# Mutating an antibody Fv against a Methylobacterium helix-turn-helix regulator

The antibody covered a mostly helical surface on a helix-turn-helix transcriptional regulator from Methylobacterium. Its heavy chain (HC) lay against the charged N-terminal helix and a neighboring helix, while its light chain (LC) reached the N-terminus, a strand and the start of the C-terminal helix.

Target sequence: MDIELAARQLEALGNPTRLKVYRALAGAGREGLPVGELQRRVGIPASTLSHHLRRLIETGLAVQERQATTLLSRAVQPAMRSLVAFLAEGCGVD

Starting Fv: VH: QVQLQQSGADLVRPGASVKLSCTASGFTITDYPMHWVKQRPEQGLEWIGRIDPRNGNTKYAPKFQDKATLTADTSSNTAYLQLSSLTSEDTAVYYCGRGFALDSWGQGTTLTVSS VL: DIVMTQSQKLMSTSVGDRVSITCKASQIIPARVAWYQQKPGQSPKPLIYLIEERQTGVPDRFTGSGSGTDFTLTINNVQSDDLADYFCLQNQDSPATFGAGTKLELK

The two are predicted to dock like this:
Amino acid sequence: MDIELAARQLEALGNPTRLKVYRALAGAGREGLPVGELQRRVGIPASTLSHHLRRLIETGLAVQERQATTLLSRAVQPAMRSLVAFLAEGCGVD
Amino acid sequence: QVQLQQSGADLVRPGASVKLSCTASGFTITDYPMHWVKQRPEQGLEWIGRIDPRNGNTKYAPKFQDKATLTADTSSNTAYLQLSSLTSEDTAVYYCGRGFALDSWGQGTTLTVSS
Amino acid sequence: DIVMTQSQKLMSTSVGDRVSITCKASQIIPARVAWYQQKPGQSPKPLIYLIEERQTGVPDRFTGSGSGTDFTLTINNVQSDDLADYFCLQNQDSPATFGAGTKLELK
Repeated sequence: MDIELAARQLEALGNPTRLKVYRALAGAGREGLPVGELQRRVGIPASTLSHHLRRLIETGLAVQERQATTLLSRAVQPAMRSLVAFLAEGCGVD
Repeated sequence: QVQLQQSGADLVRPGASVKLSCTASGFTITDYPMHWVKQRPEQGLEWIGRIDPRNGNTKYAPKFQDKATLTADTSSNTAYLQLSSLTSEDTAVYYCGRGFALDSWGQGTTLTVSS
Repeated sequence: DIVMTQSQKLMSTSVGDRVSITCKASQIIPARVAWYQQKPGQSPKPLIYLIEERQTGVPDRFTGSGSGTDFTLTINNVQSDDLADYFCLQNQDSPATFGAGTKLELK
């Protein structure tokens, strides 16, 4: 795994609000969440949520898809697994 | 509307250097690593390297370490590939690509190295 | 360097068929395998990343699968617009490496 990718993903998760956003998306599974439901679960303004989602999307930890008038967001779980495996490498996790 | 606009085709002599450009629109290059890829009909696609424009950090494939230099100019939202000591082996199409999954590609720049 | 081998250079198919294009890695790749489509005179078009994640705007008849060293791009209900070259990429370890490609053509 590219060290610059890992650093950017960790930086994206190193914000308490973005971590809450990521965890809400991860808990929703492959179906994802509409933007309004995600906003309700995290309790932040729409413009603030849009900013945090963009940071997660730019690092590949989340993806967003518009279906008609509905904007759905979901966690990219394989990306998180790859990051966790990278960090655990050489740490003696048996 | 993410786009990567590359500089035009170039014809150069052996031994010269060339600098190819890749200008981004629809995003800021400091938000993504930028990659360069070489394509020749018989050798296929070859990854040259990537730059993280935020800090200037680079990684090169060993084959290109003494051939290629990657730079970025954040004020012009442009990534650059410089190729030195050109030979006929450098005749190819060169692509720039965005991000951790190469999720957007430029249109390509044809470089011809001819005596 | 990780070698990505696409053993079939050319595959012939018919509209409506299901086609599987394979890519074998010289070592285990946990996650970072992608697939690209390229037509003559065009740049590669992203299809799949992280083995199975579809890029935005890519039809769901394109699916990615695999694990370990064996990876597959499957095209269901092949259409004439799908006739192109297809490349796998590993971006797990540096240097990133591409397969040599598989050309899909009409029978």

All structures and outcomes were computed, and none was measured experimentally. Numbering runs sequentially along each chain. Antibody residues are marked HC or LC, and unmarked residues belong to the target. Each variant was compared with the parent sequence, the best design at that point.

## Isoleucine in place of LC Pro30

LC Pro30, in CDR-L1, had no steady contact with the target. With isoleucine there, predicted affinity decreased sharply, and the parent sequence was kept. The complex could not be modelled reliably, so no contacts explained the loss.

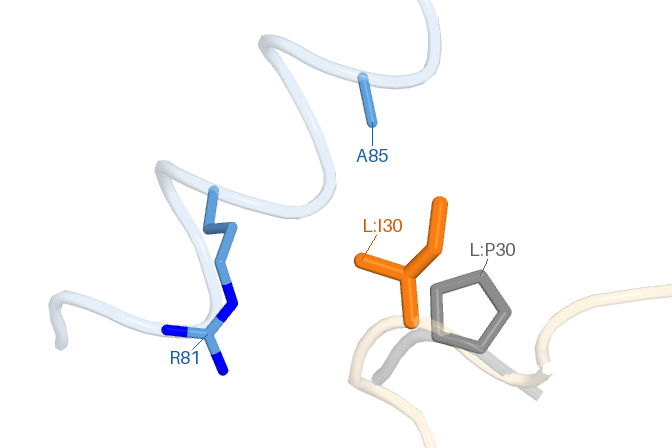
Isoleucine (orange, new) in place of LC Pro30 (gray, old), with target Arg81 and Ala85 (blue). The close-ups each come from a single predicted structure, whose polar contacts are dashed; the description keeps to bonds found in a majority of the models.

## Valine in place of HC Thr30, glutamate in place of HC Asp31, alanine in place of LC Leu50

Both CDR-H1 residues hydrogen-bonded to Arg8 through their backbones, and HC Asp31 also lay against the like-charged Glu58. LC Leu50, in CDR-L2, rested on Pro78 and Ala79. The variant was predicted to bind far worse and was dropped. Its placement was uncertain, and no single mutation could be blamed.

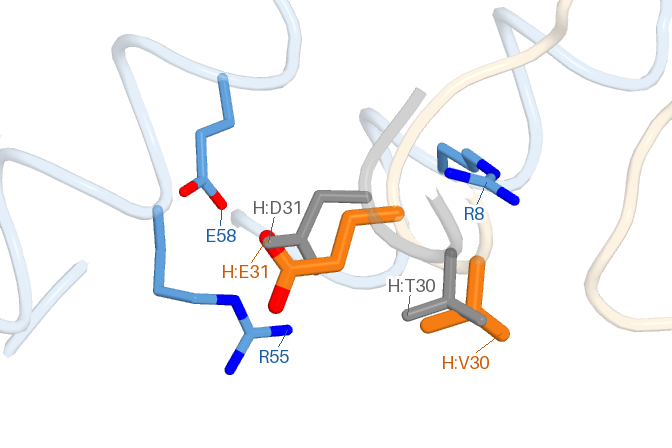
Valine in place of HC Thr30 and glutamate in place of HC Asp31, with target Arg8, Arg55 and Glu58.

## Lysine in place of HC Ala101

HC Ala101, in CDR-H3, made no lasting target contact. Lysine was expected to hurt badly and was rejected. No dependable binding geometry emerged, but a long, charged side chain may have been hard to fit into this short loop.

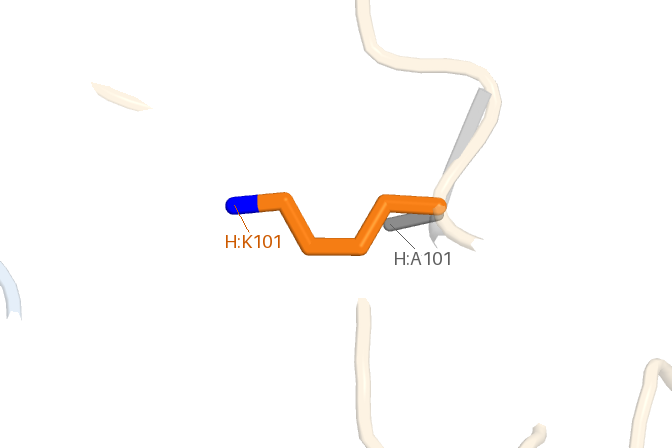
Lysine in place of HC Ala101, with no target residue near enough to draw.

## Tyrosine in place of LC Asp93

LC Asp93, in CDR-L3, only grazed Met1. The mutation was predicted to be harmless but no improvement, so the parent sequence stood. Tyrosine found no steady partner, suggesting that its ring added little at this edge of the interface.

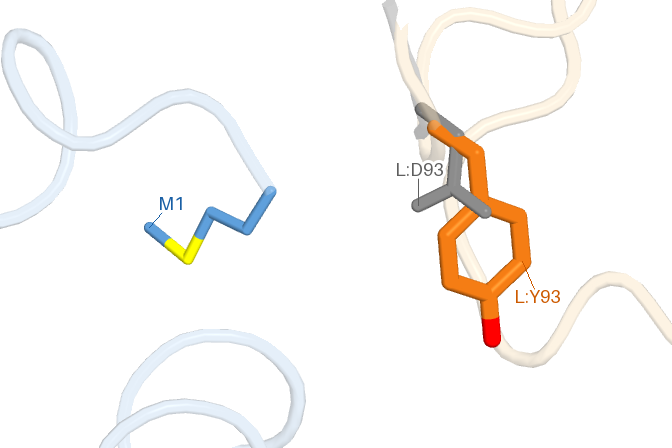
Tyrosine in place of LC Asp93, with target Met1.

## Methionine in place of HC Phe100

HC Phe100, in CDR-H3, nestled against Leu5, Arg8 and Thr59. Methionine was predicted to be very harmful and was discarded. The variant had no reliable bound structure. A flexible side chain, though still hydrophobic, probably could not replace a broad, rigid ring spanning two helices.

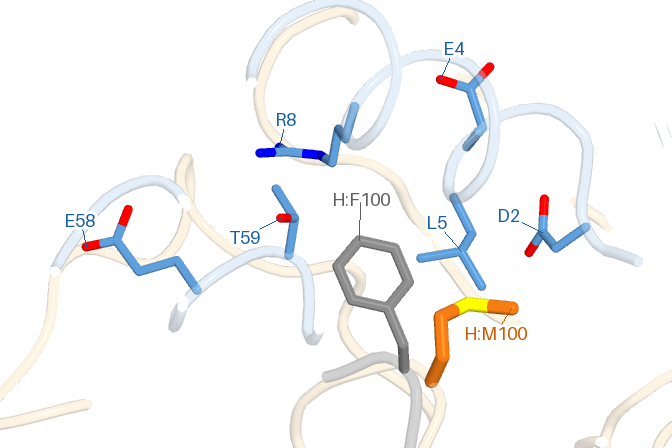
Methionine in place of HC Phe100, overlaid on the earlier pose, with target Leu5, Arg8 and Thr59.

## Glutamate in place of LC Gln92, lysine in place of LC Asp93

In CDR-L3, LC Gln92 shared a backbone-to-backbone hydrogen bond with Met1, which LC Asp93 brushed. Predicted affinity increased, and this variant became the parent sequence.

Glutamate kept the backbone bond, lysine had no steady contact, and HC Asp31 gained a salt bridge to target Arg54. The local contacts did not explain the gain, and neither mutation could be credited alone.

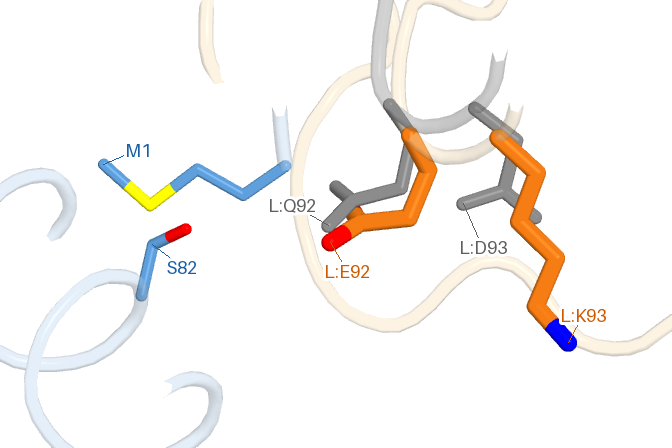
Glutamate in place of LC Gln92 and lysine in place of LC Asp93, with target Met1 and Ser82.

## Isoleucine in place of both HC Thr30 and LC Leu50

HC Thr30 held Arg8 through its backbone, and LC Leu50 covered Pro78 and Ala79. The variant was inferior by the score and was set aside.

The backbone bond survived, while LC Ile50 shifted to Val76 and Pro78. Among other changes, LC Arg32 left Met1 and Ser82 for Leu5. Isoleucine branches closer to the backbone than leucine and may have altered the light chain's seating, though the HC mutation could also have contributed.

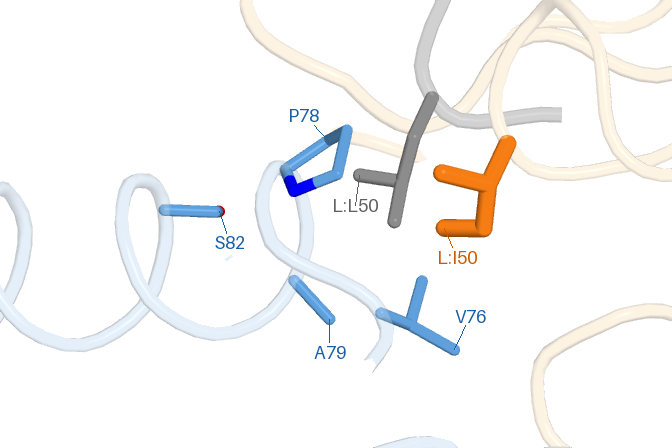
Isoleucine in place of LC Leu50, with target Val76, Pro78 and Ala79.

## Methionine in place of HC Tyr32, serine in place of HC Asn57, proline in place of LC Leu50

HC Tyr32 in CDR-H1 leaned on Glu58, HC Asn57 in CDR-H2 hydrogen-bonded to Glu4, and LC Leu50 met Pro78 and Ala79. Together the mutations were expected to hurt greatly, and the parent sequence stayed. No trustworthy complex resulted. Losing the aromatic ring or constraining CDR-L2 with proline were both plausible causes.

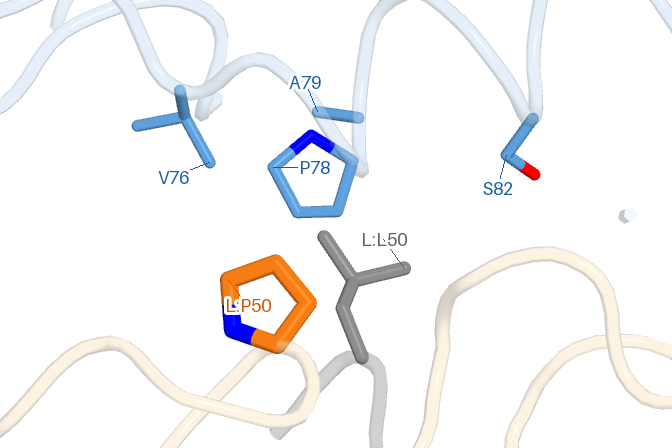
Proline in place of LC Leu50, with target Val76, Pro78 and Ala79.

## Tryptophan in place of LC Arg32

LC Arg32, in CDR-L1, touched Met1 and hydrogen-bonded to Ser82. The tryptophan variant was predicted to bind far better and became the parent sequence.

The indole settled on Leu5. HC Phe100 gained contact with Asp2, LC Ala31 with Pro78, and LC Tyr49 with Val63, while LC Leu50 left Pro78 and Ala79 and LC Glu53 left Val76. A large aromatic face probably suited the hydrophobic Leu5 better than a charged group, enough to outweigh the lost hydrogen bond.

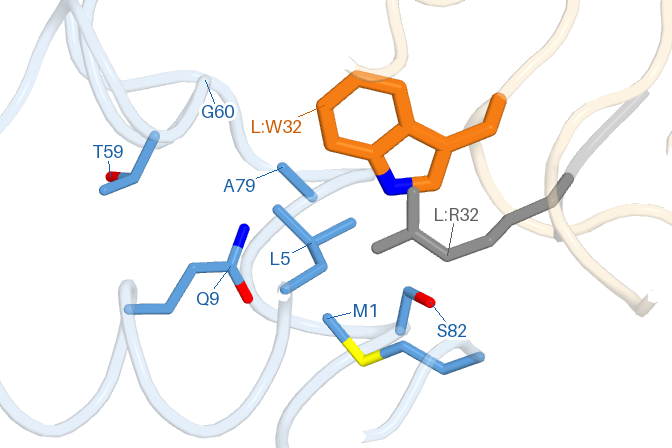
Tryptophan in place of LC Arg32, with target Met1, Leu5 and Ser82.

## Leucine in place of HC Tyr32

HC Tyr32 lay against Glu58. Leucine was predicted to be harmful and was not kept. It still reached Glu58, but HC Asp31 lost its packing there, and HC Phe100 traded Asp2 for Arg8. The tyrosine ring may have supported its neighbors in a way the smaller side chain could not.

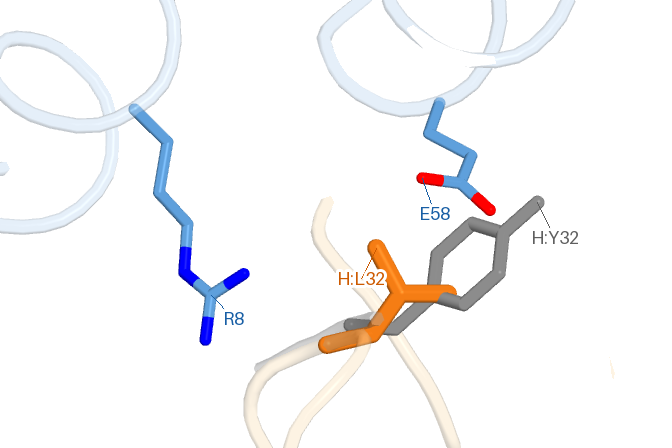
Leucine in place of HC Tyr32, with target Arg8 and Glu58.

## Glycine in place of HC Arg54, tryptophan in place of HC Phe100, histidine in place of LC Tyr49

HC Arg54, in CDR-H2, formed a salt bridge with Glu11 and lay along Arg8 despite their like charges. HC Phe100 contacted Asp2 and Leu5, and the framework residue LC Tyr49 met Val63. Predicted affinity decreased steeply, leaving the parent sequence unchanged.

Glycine had no steady contact, histidine scarcely reached Val63, and tryptophan lay across Glu4, Leu5 and Arg8. HC Thr30 and HC Pro33 both lost Arg8. The bulkier ring may have displaced CDR-H1, but its effect could not be separated from the other losses.

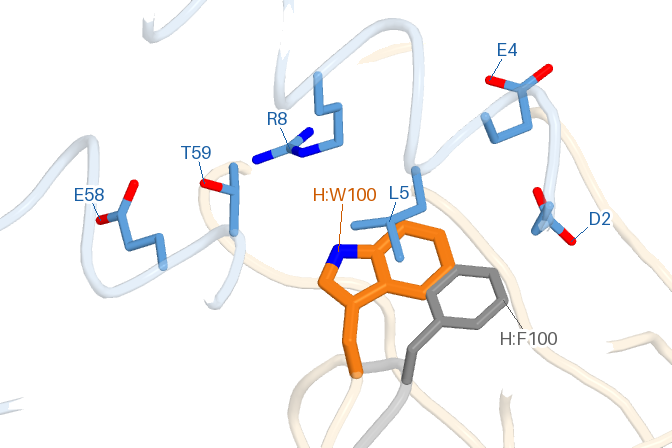
Tryptophan in place of HC Phe100, with target Asp2, Glu4, Leu5 and Arg8.

## Valine in place of HC Arg50, lysine in place of LC Leu50

HC Arg50, in CDR-H2, made a salt bridge with Asp2 and touched Glu4. LC Leu50 now sat on Gly60 and Val76. The variant was far inferior by the score and was rejected. It could not be placed with confidence. Removing a charge partner, putting a charge on a nonpolar patch, or both could have been responsible.

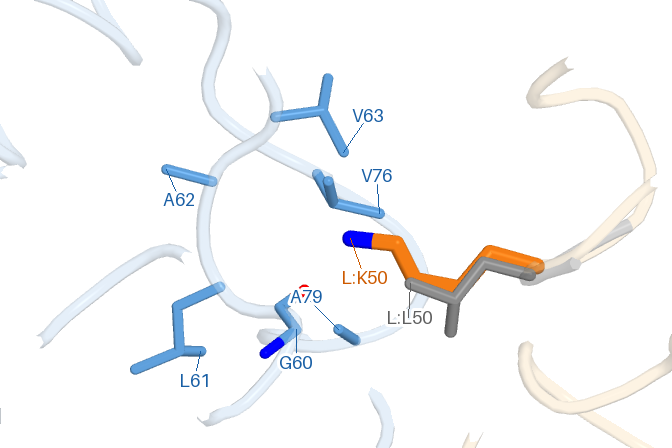
Lysine in place of LC Leu50, overlaid on the earlier pose, with target Gly60, Val63 and Val76.

## Serine in place of HC Asn57, isoleucine in place of LC Pro30, aspartate in place of LC Lys93

HC Asn57 touched and hydrogen-bonded to Glu4, LC Pro30 now rested on Ser82, and LC Lys93 had no steady partner. The combination was predicted to be helpful, and all three mutations entered the parent sequence.

Serine preserved the Glu4 interactions, isoleucine reached Arg81 as well as Ser82, and the restored aspartate hydrogen-bonded to the Met1 backbone. The added contacts may have shared the credit. The same isoleucine had been very harmful by prediction in the starting design, so its effect probably depended on context, perhaps including the nearby LC Trp32.

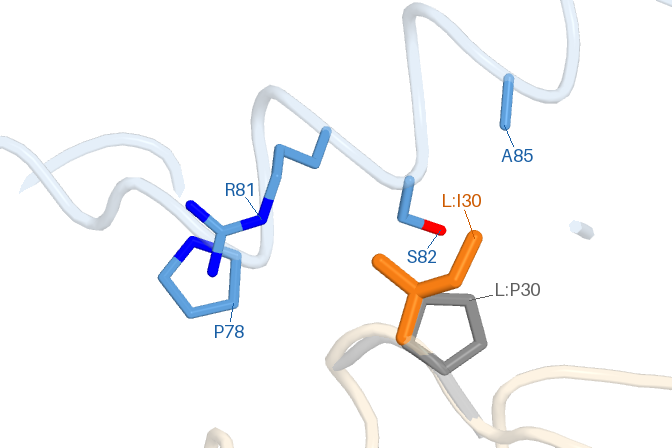
Isoleucine in place of LC Pro30, with target Pro78, Arg81, Ser82 and Ala85.

## Leucine in place of HC Tyr32, isoleucine in place of both LC Leu50 and LC Glu52

HC Tyr32 contacted Glu58. In CDR-L2, LC Leu50 covered Gly60 and Val76, and LC Glu52 formed a salt bridge with target Arg30. This variant was predicted to bind worse and was dropped.

LC Ile50 kept the same partners, but LC Ile52 lost the salt bridge and HC Leu32 only skimmed Arg8 and Glu58. The HC mutation had already lowered predicted affinity alone and could account for much of the loss.

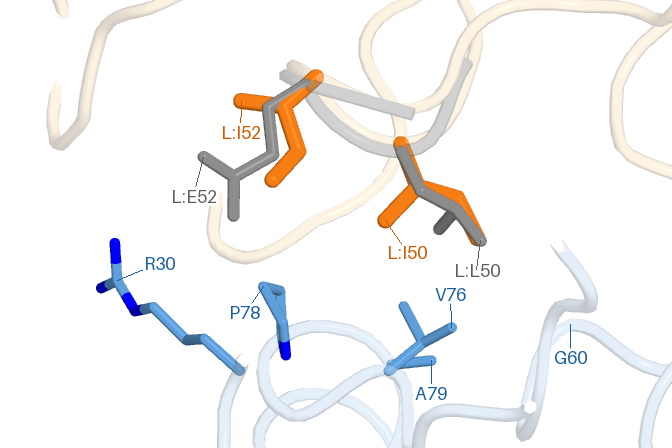
Isoleucine in place of LC Leu50 and LC Glu52, with target Arg30, Gly60 and Val76.

## Tyrosine in place of HC Arg54, serine in place of HC Asn55, lysine in place of LC Tyr49

HC Arg54 engaged Glu11 and Arg8, its neighbor HC Asn55 hydrogen-bonded to Glu4, and LC Tyr49 touched Val63. Predicted affinity was essentially unchanged, and the parent sequence was retained.

Serine kept the Glu4 bond, while tyrosine made only glancing contact with Arg8, as did lysine with Val63. Relief of the repulsion between arginines may have offset the lost Glu11 salt bridge.

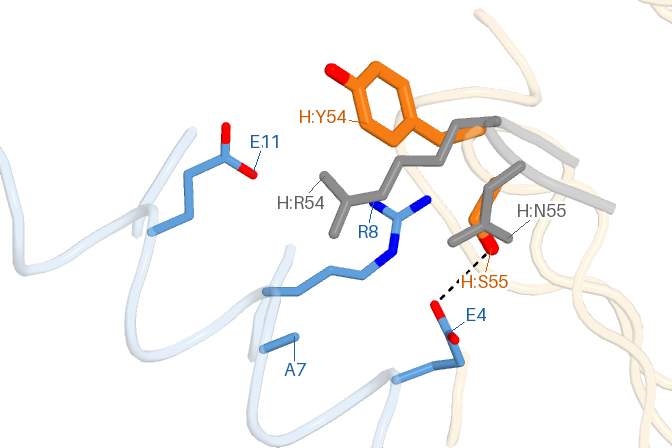
Tyrosine in place of HC Arg54 and serine in place of HC Asn55, with target Glu4, Arg8 and Glu11.

## Tyrosine in place of both LC Ile30 and LC Asp93, arginine in place of LC Glu53

LC Ile30 lay on Arg81 and Ser82, and LC Asp93 bonded to the Met1 backbone. LC Glu53, in CDR-L2, touched Val63 and paired with Arg74. These mutations were expected to hurt and were not carried forward.

LC Tyr30 met Ser82 and Ala85, and LC Tyr93 lost the hydrogen bond. Arginine kept Val63 and gained a salt bridge to Glu65, but sat near Arg74. That repulsion may have contributed, although no mutation was isolated here.

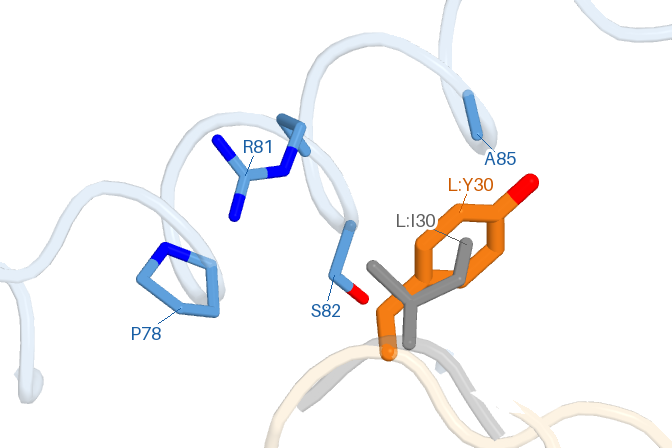
Tyrosine in place of LC Ile30, with target Arg81, Ser82 and Ala85.

## Glycine in place of HC Tyr32, phenylalanine in place of LC Glu92

HC Tyr32 rested on Glu58, while LC Glu92 hydrogen-bonded to Ser82 and the Met1 backbone. The pair was predicted to be severely harmful and was discarded.

Glycine only brushed Arg8, and its neighbors HC Asp31 and HC Pro33 lost their packing on Glu58 and Arg8, respectively. Phenylalanine kept the backbone bond but lost the one to Ser82. A loosened CDR-H1 and the missing polar contact may both have mattered.

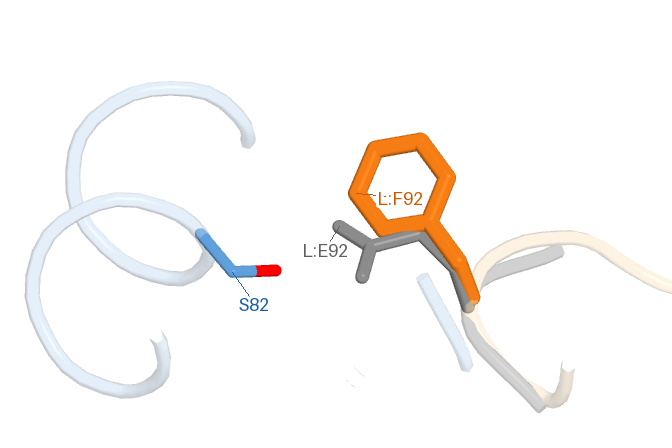
Phenylalanine in place of LC Glu92, with target Ser82.

## Proline in place of LC Ala31

LC Ala31, in CDR-L1, sat against Pro78. The variant was predicted to bind much worse, so the parent sequence stood.

Proline touched both Pro78 and Ala79, and LC Trp32 gained Thr59 and Gly60. However, LC Ile30 lost Arg81 and Ser82, and HC Asn55 lost its bond to Glu4. Proline's constrained backbone probably repositioned the loop at a cost the new packing could not repay.

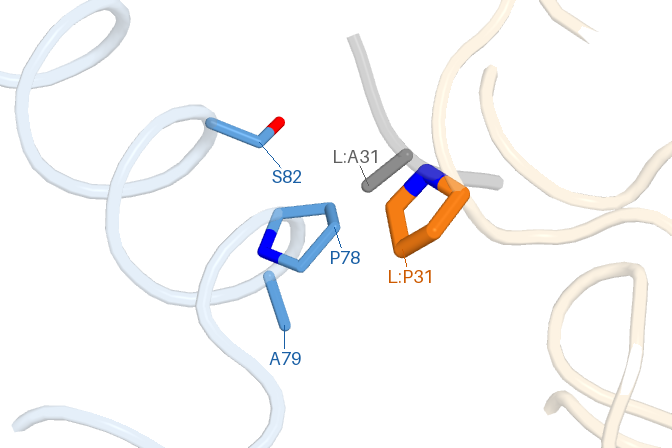
Proline in place of LC Ala31, with target Pro78, Ala79 and Ser82.

## The final design and what the target favors

Best design overall: VH: QVQLQQSGADLVRPGASVKLSCTASGFTITDYPMHWVKQRPEQGLEWIGRIDPRNGSTKYAPKFQDKATLTADTSSNTAYLQLSSLTSEDTAVYYCGRGFALDSWGQGTTLTVSS VL: DIVMTQSQKLMSTSVGDRVSITCKASQIIIAWVAWYQQKPGQSPKPLIYLIEERQTGVPDRFTGSGSGTDFTLTINNVQSDDLADYFCLQNEDSPATFGAGTKLELK

This design carried serine in place of HC Asn57, isoleucine in place of LC Pro30, tryptophan in place of LC Arg32 and glutamate in place of LC Gln92. It was predicted to bind far better than the start, with a confidently modelled interface.

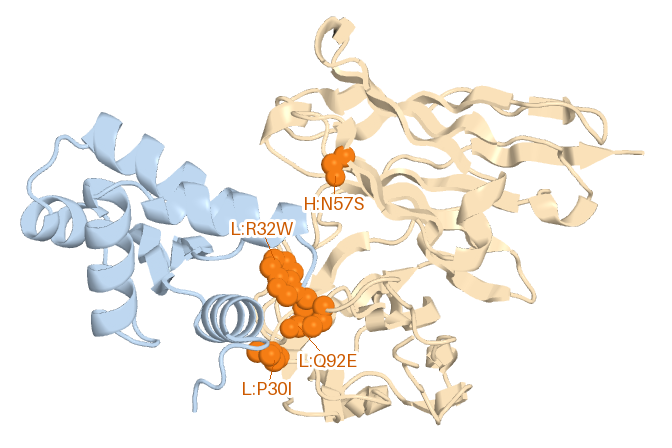
The final complex, with the target pale blue, the antibody pale orange and side chains that differ from the start as orange spheres.

The predictions favored aromatic side chains at the center: LC Trp32 and HC Phe100 on Leu5, and HC Tyr32 on Glu58. Beside them, the best design used nonpolar packing, with LC Ile30 on Arg81 and Ser82, a small LC Ala31 on Pro78, and LC Leu50 on Gly60 and Val76.

Complementary charges surrounded this core. HC Arg50 paired with Asp2, HC Asp52 with Arg8, and HC Asp31 with target Arg54, while LC Glu52, LC Glu53 and LC Arg54 met Arg30, Arg74 and Glu65, respectively. Small polar residues at HC 55 and HC 57 served Glu4, and LC Glu92 and LC Asp93 held the Met1 backbone.

The predictions disfavored removing the rings at HC 32 or HC 100, lysine at HC 101, and proline at LC 31. Replacing HC Arg50 or LC Leu50, or reversing the charge at LC 53, also looked unfavorable, though those mutations were tested only alongside others.